Designing a helical minibinder against an STY4528 family replication protein

The site on this target, an STY4528 family pathogenicity island replication protein from Enterobacteriaceae, posed a problem of mixed chemistry. Leucine and methionine side chains lay among aspartates and arginines, so a binder had to cover nonpolar surface while accommodating charges of both signs. All structures and outcomes described here were computed, and none was tested in the laboratory.

Target sequence: MKSDDRLLFLGNPQQSVPKRLLLARNLSPRDKFAWQLLRLHARDDGSGVFPSYNDLQGWLSDQPEGEKASRSTVSNALMMLRITRWLSLCQRLRDEQSGRITGNLYALHDAPLTHADACRMDSEYLALLTACSRHRNRRIRNIAIGLLLTLHCGSTG

Starting sequence of the 81-residue binder: NLLEKLKKMLRFLLKEFDKAEAKGWESKSLRDLKNAVKRMLYSAITKKLSEKEIKDKLEIAKVIYKNIKRFVKAAEEEEKQ

Predicted structure:
């Protein structure tokens, strides 16, 4: 059985790369490139297939014609996009014929969602943010802590 | 047949967005989701989609419906407070 993650780009289809992404100070250049790799895989209507980890490892490597990036490098870039609300894990997908979970649906945005919309799009967003505040990667941990601090009065959100 | 199921689902979603808008419940995310449904419906009408593409869009449409319900529930809870 193969997992087949899906992608839905929810931004302006005529916009290739948002200026806000390129100028974002809370993302690394690798994080910004990961966003662009995902955008590349959306069709004209926004739907698409999420690229494999193996492909992302090749494209996110900083070694020209060399070794692929580690799986951690890929997962860290995707995690940065998720906690900063450029990417949302919406739901697991089911195969209509078998009923089995076949993958996840990810939504890609052309601007960071508000915290409220991120929570509505992904019911586990706050749990993710909380887990990332203890992440072993310092960059992910520090950004997640900062995001949680801005929500200290967000009991309504 | 499967294509007609997709078109019916996408048109249903557009009506659900209209209901939410009529109640004044708006956000950028709801507008973006509605626009994605419009684009998928346009693709279903104008392009020759494979069976896999139709099934993928049906799965996406189901997730979008769940998101509409979550936005509506959140807005209803806010009005009670």
């Amino acid at each position: 059985m193969k997992s087949d993650d899906r992608l839905l780009f929810l931004g302006n289809p005529q916009q290739s790369v948002p200026k806000r992404l390129l100028l974002a100070r809370n993302l690394s250049p690798r994080d910004k490139f990961a966003w662009q790799l995902l955008r590349l895989h959306a069709r004209d209507d926004g739907s698409g297939v999420f690229p494999s980890y193996n492909d992302l490892q090749g494209w996110l490597s900083d070694q020209p014609e060399g070794e692929k990036a580690s799986r951690s490098t890929v997962s860290n870039a995707l995690m940065m996009l998720r906690i900063t609300r450029w990417l949302s894990l919406c739901q697991r997908l089911r195969d209509e014929q078998s009923g089995r979970i076949t993958g996840n649906l990810y939504a890609l945005h052309d601007a960071p969602l508000t915290h409220a919309d991120a929570c509505r799009m992904d019911s586990e967003y706050l749990a993710l943010l909380t887990a990332c505040s203890r992440h072993r990667n310092r960059r992910i941990r520090n950004i997640a802590i900062g995001l949680l601090l801005t929500l200290h009065c967000g009991s309504t959100g | 047949n499967l294509l007609e199921k997709l078109k019916k689902m996408l048109r249903f979603l557009l009506k659900e967005f209209d209901k939410a808008e009529a109640k004044g419940w708006e956000s950028k995310s709801l507008r973006d989701l509605k626009n994605a449904v419009k684009r998928m419906l346009y693709s279903a009408i104008t392009k020759k989609l494979s069976e896999k593409e139709i099934k993928d869009k049906l799965e996406i449409a189901k997730v979008i419906y769940k998101n509409i319900k979550r936005f509506v529930k959140a807005a209803e809870e806010e009005e009670k407070q």

The binder met the target mainly through its second and third helices. Each mutant was made from the running best, initially the starting design, and compared with it. All mutations were in the binder, and residues of the target are identified as such.

1. K28R left predicted binding essentially unchanged. In helix 2, the lysine had formed a salt bridge with target D110. Arginine kept that bridge and added hydrogen bonds to the backbone of target A111 and P112, but these extra contacts brought no evident advantage, and the lysine was retained.

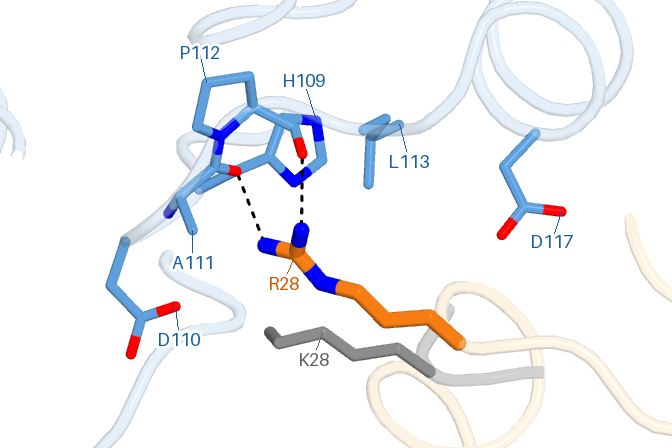
K28R near target D110, A111 and P112, with the old side chain in gray, the new one in orange and target residues in blue. Throughout, dashed lines are the polar contacts of just the one model drawn; a bond that most other predictions lack is treated as absent in the text.

2. F71L was predicted to diminish binding severely and was discarded. The phenylalanine, in helix 3, had rested against target D117 and R120. Leucine reached only R120, and binder N67 lost contact with target M121. A flat aromatic ring probably covered this helical surface better than a smaller, branched side chain.

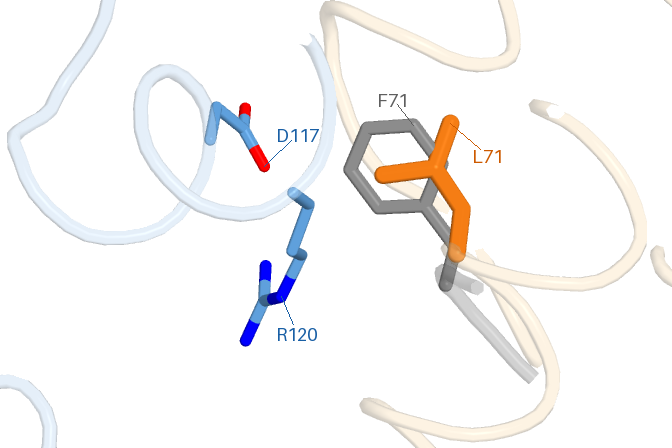
F71L beside target D117 and R120.

3. I64A underperformed in silico and was not kept. This helix 3 isoleucine had only grazed target L8, and alanine made no lasting contact. Farther along the helix, the salt bridge from binder E78 to target R120 disappeared. Isoleucine may therefore have served mainly to support the packing of the binder itself.

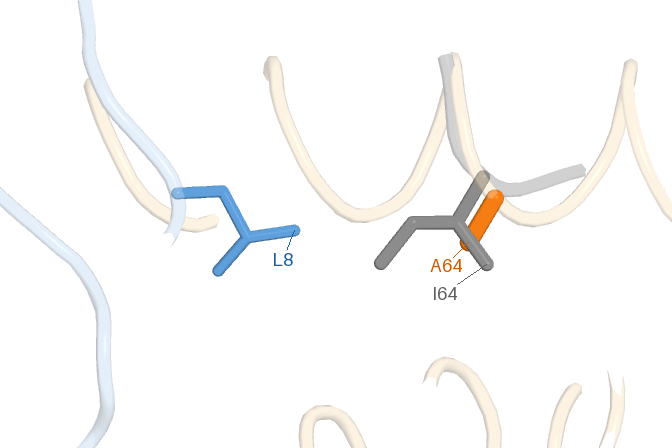
I64A beside target L8.

4. E53P was less likely to bind, by the model, and was dropped. The glutamate had lain against target R43 and formed a salt bridge with it, whereas proline made no steady contact. Proline also lacks a backbone amide hydrogen and can distort a helix, so this mutant could not separate the loss of charge from a disturbance of helix 3.

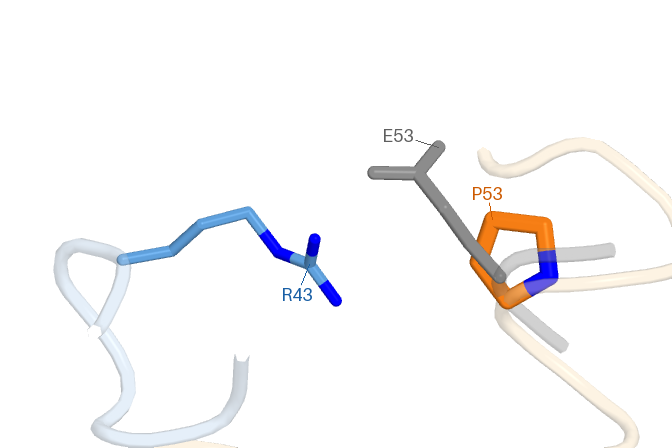
E53P beside target R43.

5. K57M was predicted to destabilize the complex, so the lysine stayed. From helix 3 it had made a salt bridge with target D45 and a hydrogen bond to target S47, despite the nearby positive charge of target R43. Methionine could form neither bond and only brushed D45 and S47, although one substitution could not establish that those bonds were required.

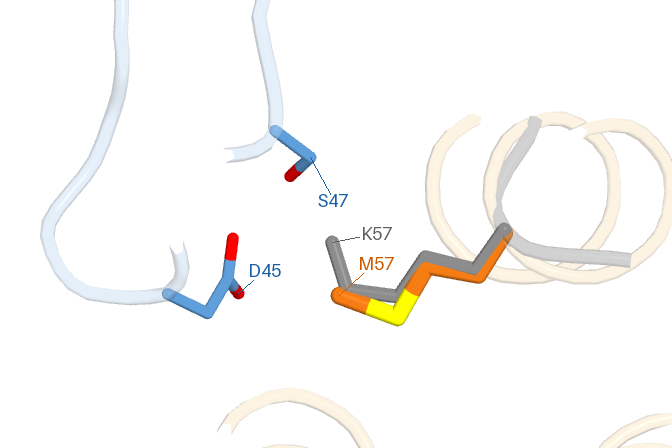
K57M beside target D45 and S47.

6. R70K outperformed the starting design in silico and became the running best. The helix 3 arginine had hydrogen-bonded to the backbone of target C119 and R120 and leaned on R120 and S123. Lysine kept only the R120 contacts, while binder K66 gained a hydrogen bond to target Q91 and binder F71 reached target M121. The smaller side chain may have let its neighbors settle, though the contacts gave no firm explanation.

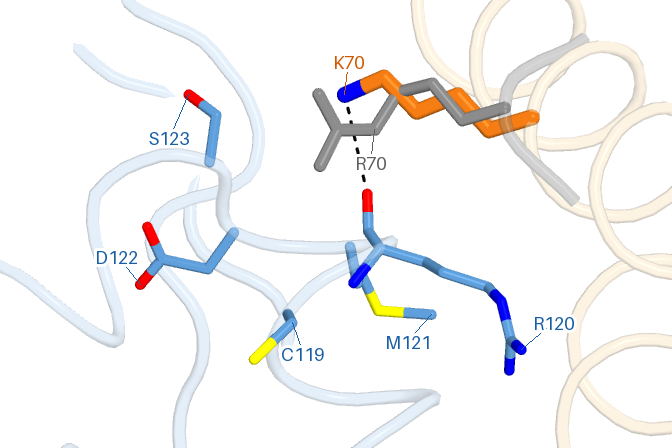
R70K near target C119, R120 and S123.

7. F71V was less likely to bind than the running best, by the model, and was rejected. Phenylalanine now spanned target D117, R120 and M121, but valine touched only R120, and binder A74 lost its contact with that arginine. New contacts from helix 2 did not compensate. Valine, like leucine, seemed unable to replace the broad face of the ring.

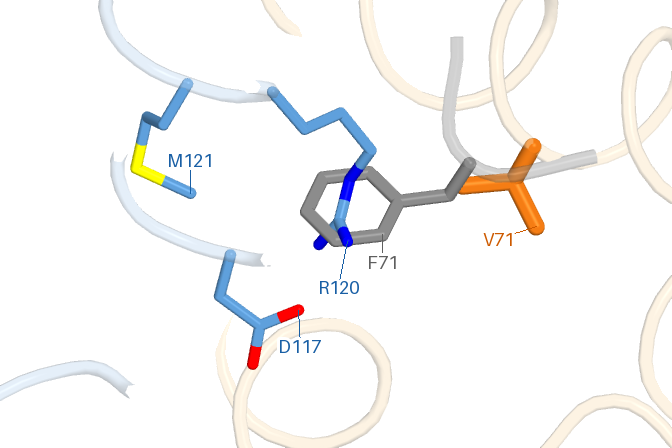
F71V beside target D117, R120 and M121.

8. N67L was predicted to boost binding and joined R70K in the running best. Both the old and the new side chain lay against target M121, but leucine offered the methionine a nonpolar partner in place of a polar amide. Binder L33 also gained contact with M121. Better hydrophobic packing plausibly outweighed the hydrogen bonds lost from binder K66 and K70.

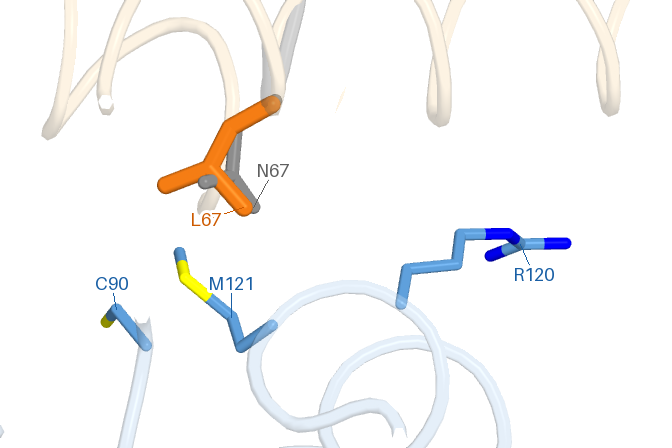
N67L near target C90, R120 and M121.

9. K57R performed about as well as the running best in silico and was not adopted. Arginine preserved the salt bridge with target D45 and the hydrogen bond to target S47. It added packing against S47 but also brought its charge close to target R43, and these effects may have offset each other.

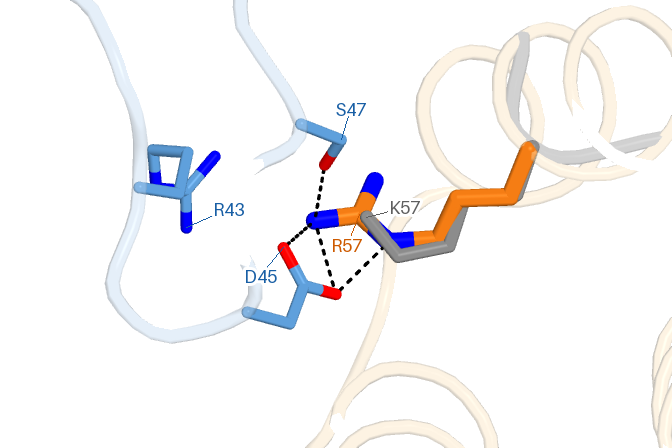
K57R near target R43, D45 and S47.

10. D32N made no appreciable difference to predicted binding, so the aspartate remained. In helix 2 it had rested on target L10, close to the like charge of target D110. Asparagine removed that pairing and hydrogen-bonded to the L10 backbone, but binder K28 lost its salt bridge with D110, perhaps canceling the benefit.

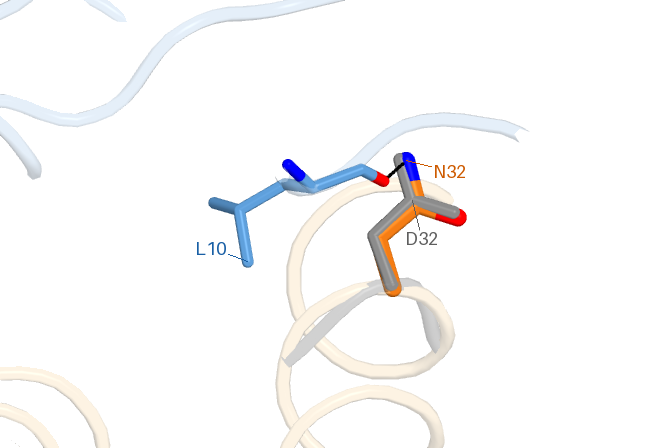
D32N beside target L10.

11. E53D was about as likely to bind as the running best, by the model, and was set aside. Although shorter by a methylene group, aspartate still formed the salt bridge with target R43. The exact reach of the acidic side chain appeared unimportant.

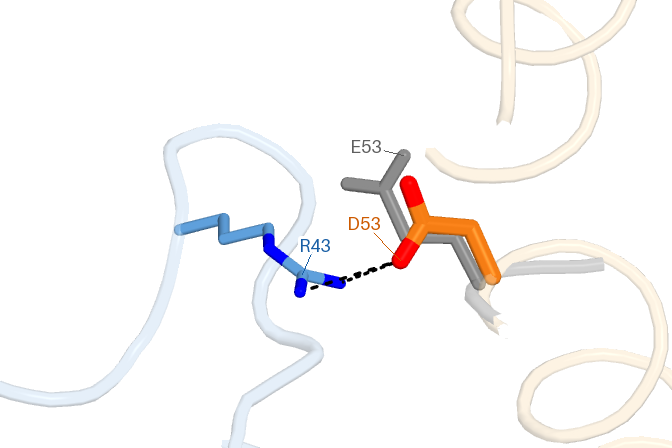
E53D beside target R43.

12. E53A also matched the running best in silico, and the glutamate was kept. Alanine gave up the salt bridge with target R43 and made no steady contact of its own. Since the bridge proved dispensable here, the earlier penalty for proline more likely arose from its effect on the helix backbone.

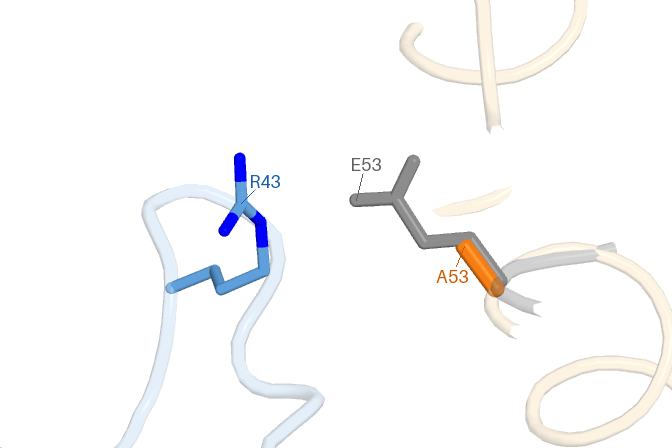
E53A beside target R43.

13. K70R, a reversion, was predicted neither to stabilize nor to destabilize the complex, and the lysine stayed. In the presence of binder L67, lysine barely reached target R120 and S123. Arginine hydrogen-bonded to target Q91 and to the backbone of target C90, R120 and M121, to no net gain. The earlier advantage of lysine thus seemed to depend on the residue at binder position 67.

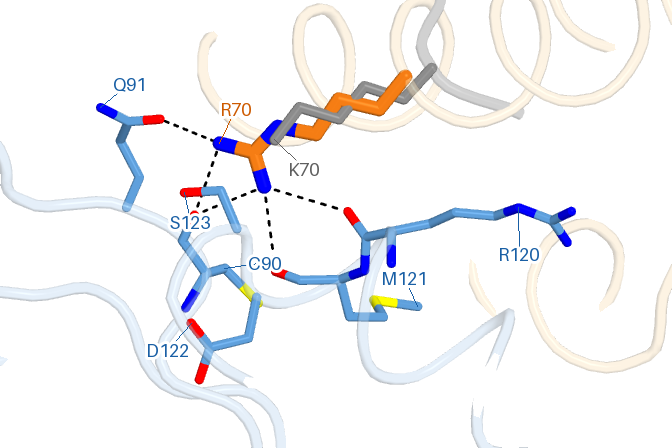
K70R near target C90, Q91, R120 and M121.

14. F71R was predicted to diminish binding and was discarded. Arginine kept contact with target R120 but lost target D117 and M121, and it formed no salt bridge with the aspartate. Reduced packing, together with a positive charge placed beside R120, probably accounted for the decline.

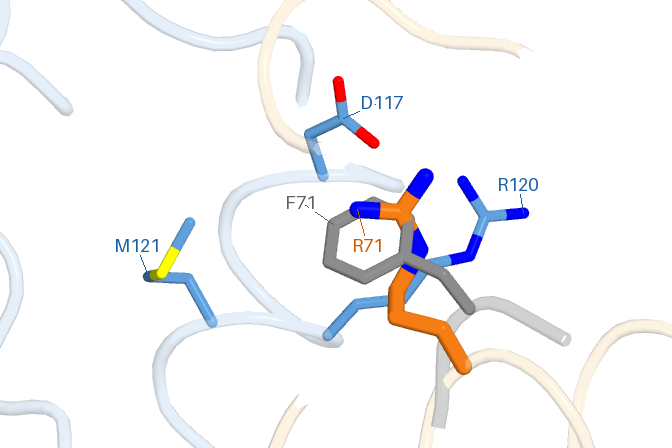
F71R beside target D117, R120 and M121.

15. L67I left the modelled stability of the complex about the same and was not carried forward. Isoleucine lay against target C90, whereas leucine had lain against target M121. Either aliphatic side chain could apparently find a nonpolar partner in this region.

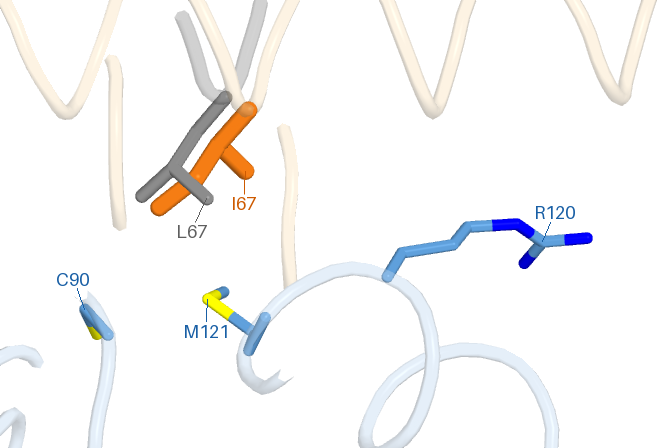
L67I near target C90 and M121.

16. R39A had little effect on predicted binding, and the running best kept its arginine. This helix 2 residue had packed against target P13 and D45, and alanine retained only the D45 contact. Neither the long side chain nor its charge appeared to contribute much.

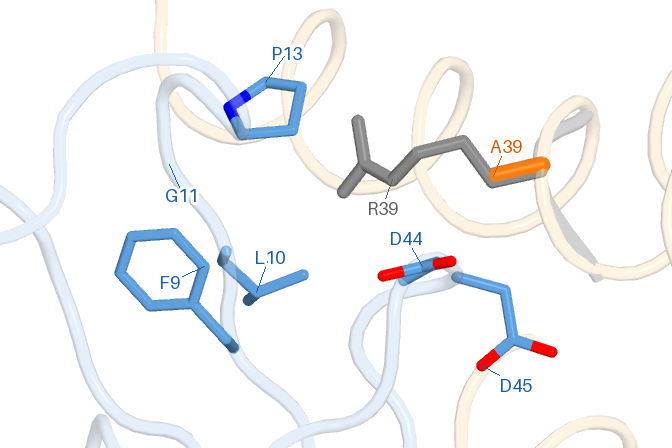
R39A near target P13 and D45.

17. K57L performed on a par with the running best in silico and was not adopted. Like methionine, leucine gave up the bonds to target D45 and S47 and only skimmed those residues. Binder E59 gained a salt bridge with target R6, while binder E53 lost its bridge with target R43. A positive charge at position 57 was evidently not essential in this background. The contacts did not clearly explain why methionine, tested in the starting design, had fared worse.

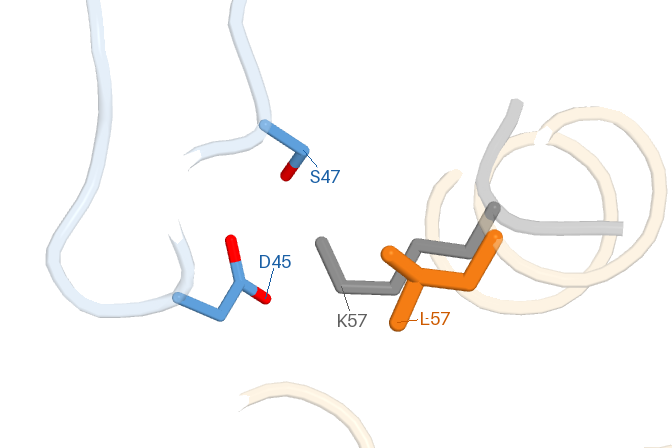
K57L beside target D45 and S47.

18. F71W underperformed the running best in silico and was rejected. Tryptophan touched target D117, R120 and M121 just as phenylalanine had, so the contacts alone did not account for the result. The larger indole ring may have fitted the space less well, which suggested that aromatic character was not sufficient.

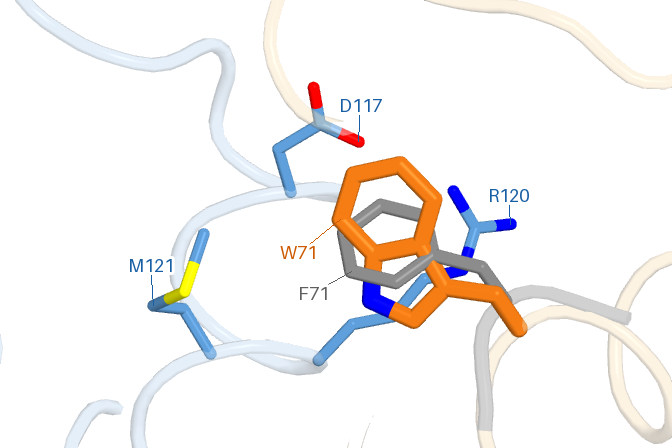
F71W beside target D117, R120 and M121.

19. F71M was predicted to destabilize the complex, and phenylalanine was retained. Methionine contacted target R120 but neither D117 nor M121. Although nonpolar and fairly large, its flexible chain presumably could not reproduce the rigid, flat surface of the ring.

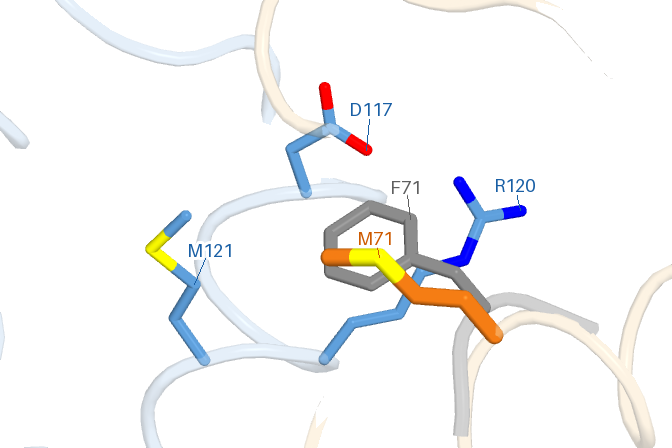
F71M beside target D117, R120 and M121.

The best design overall was the double mutant N67L/R70K. It far outperformed the starting design in silico, and its interface was predicted with confidence.

Final binder sequence: NLLEKLKKMLRFLLKEFDKAEAKGWESKSLRDLKNAVKRMLYSAITKKLSEKEIKDKLEIAKVIYKLIKKFVKAAEEEEKQ

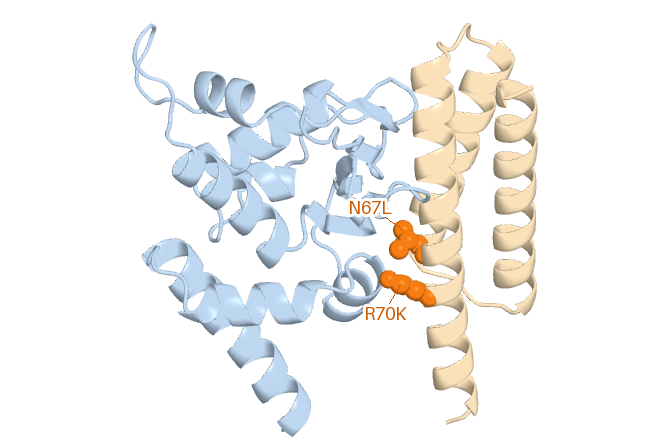
The final complex, with the target in pale blue, the binder in pale orange and the side chains of the N67L/R70K mutations as orange spheres.

Taken together, the predictions favored close nonpolar packing around target M121 and the neighboring D117 and R120. Binder position 71 was the most demanding of those tested, with phenylalanine preferred over smaller, larger, flexible and charged replacements. Position 67 suited leucine or isoleucine, and position 64 favored isoleucine over alanine despite little direct contact. Binder L33, I60 and V63 extended the nonpolar interface across target L10, L8 and L105, although their importance was not tested by mutation.

The surrounding polar positions were generally more tolerant. Binder position 28 accepted lysine or arginine, as did position 70 once L67 was present. Position 32 accepted asparagine, positions 39 and 53 accepted alanine, and position 57 accepted lysine, arginine or leucine. The salt bridges from binder K47, D56 and E78 to target D44, R6 and R120 were present in the final model but were not probed directly. Added hydrogen bonds alone brought no predicted gain. The predictions favored keeping F71 beside an aliphatic residue at position 67, and avoiding proline at 53, methionine at 57 and truncation to alanine at 64.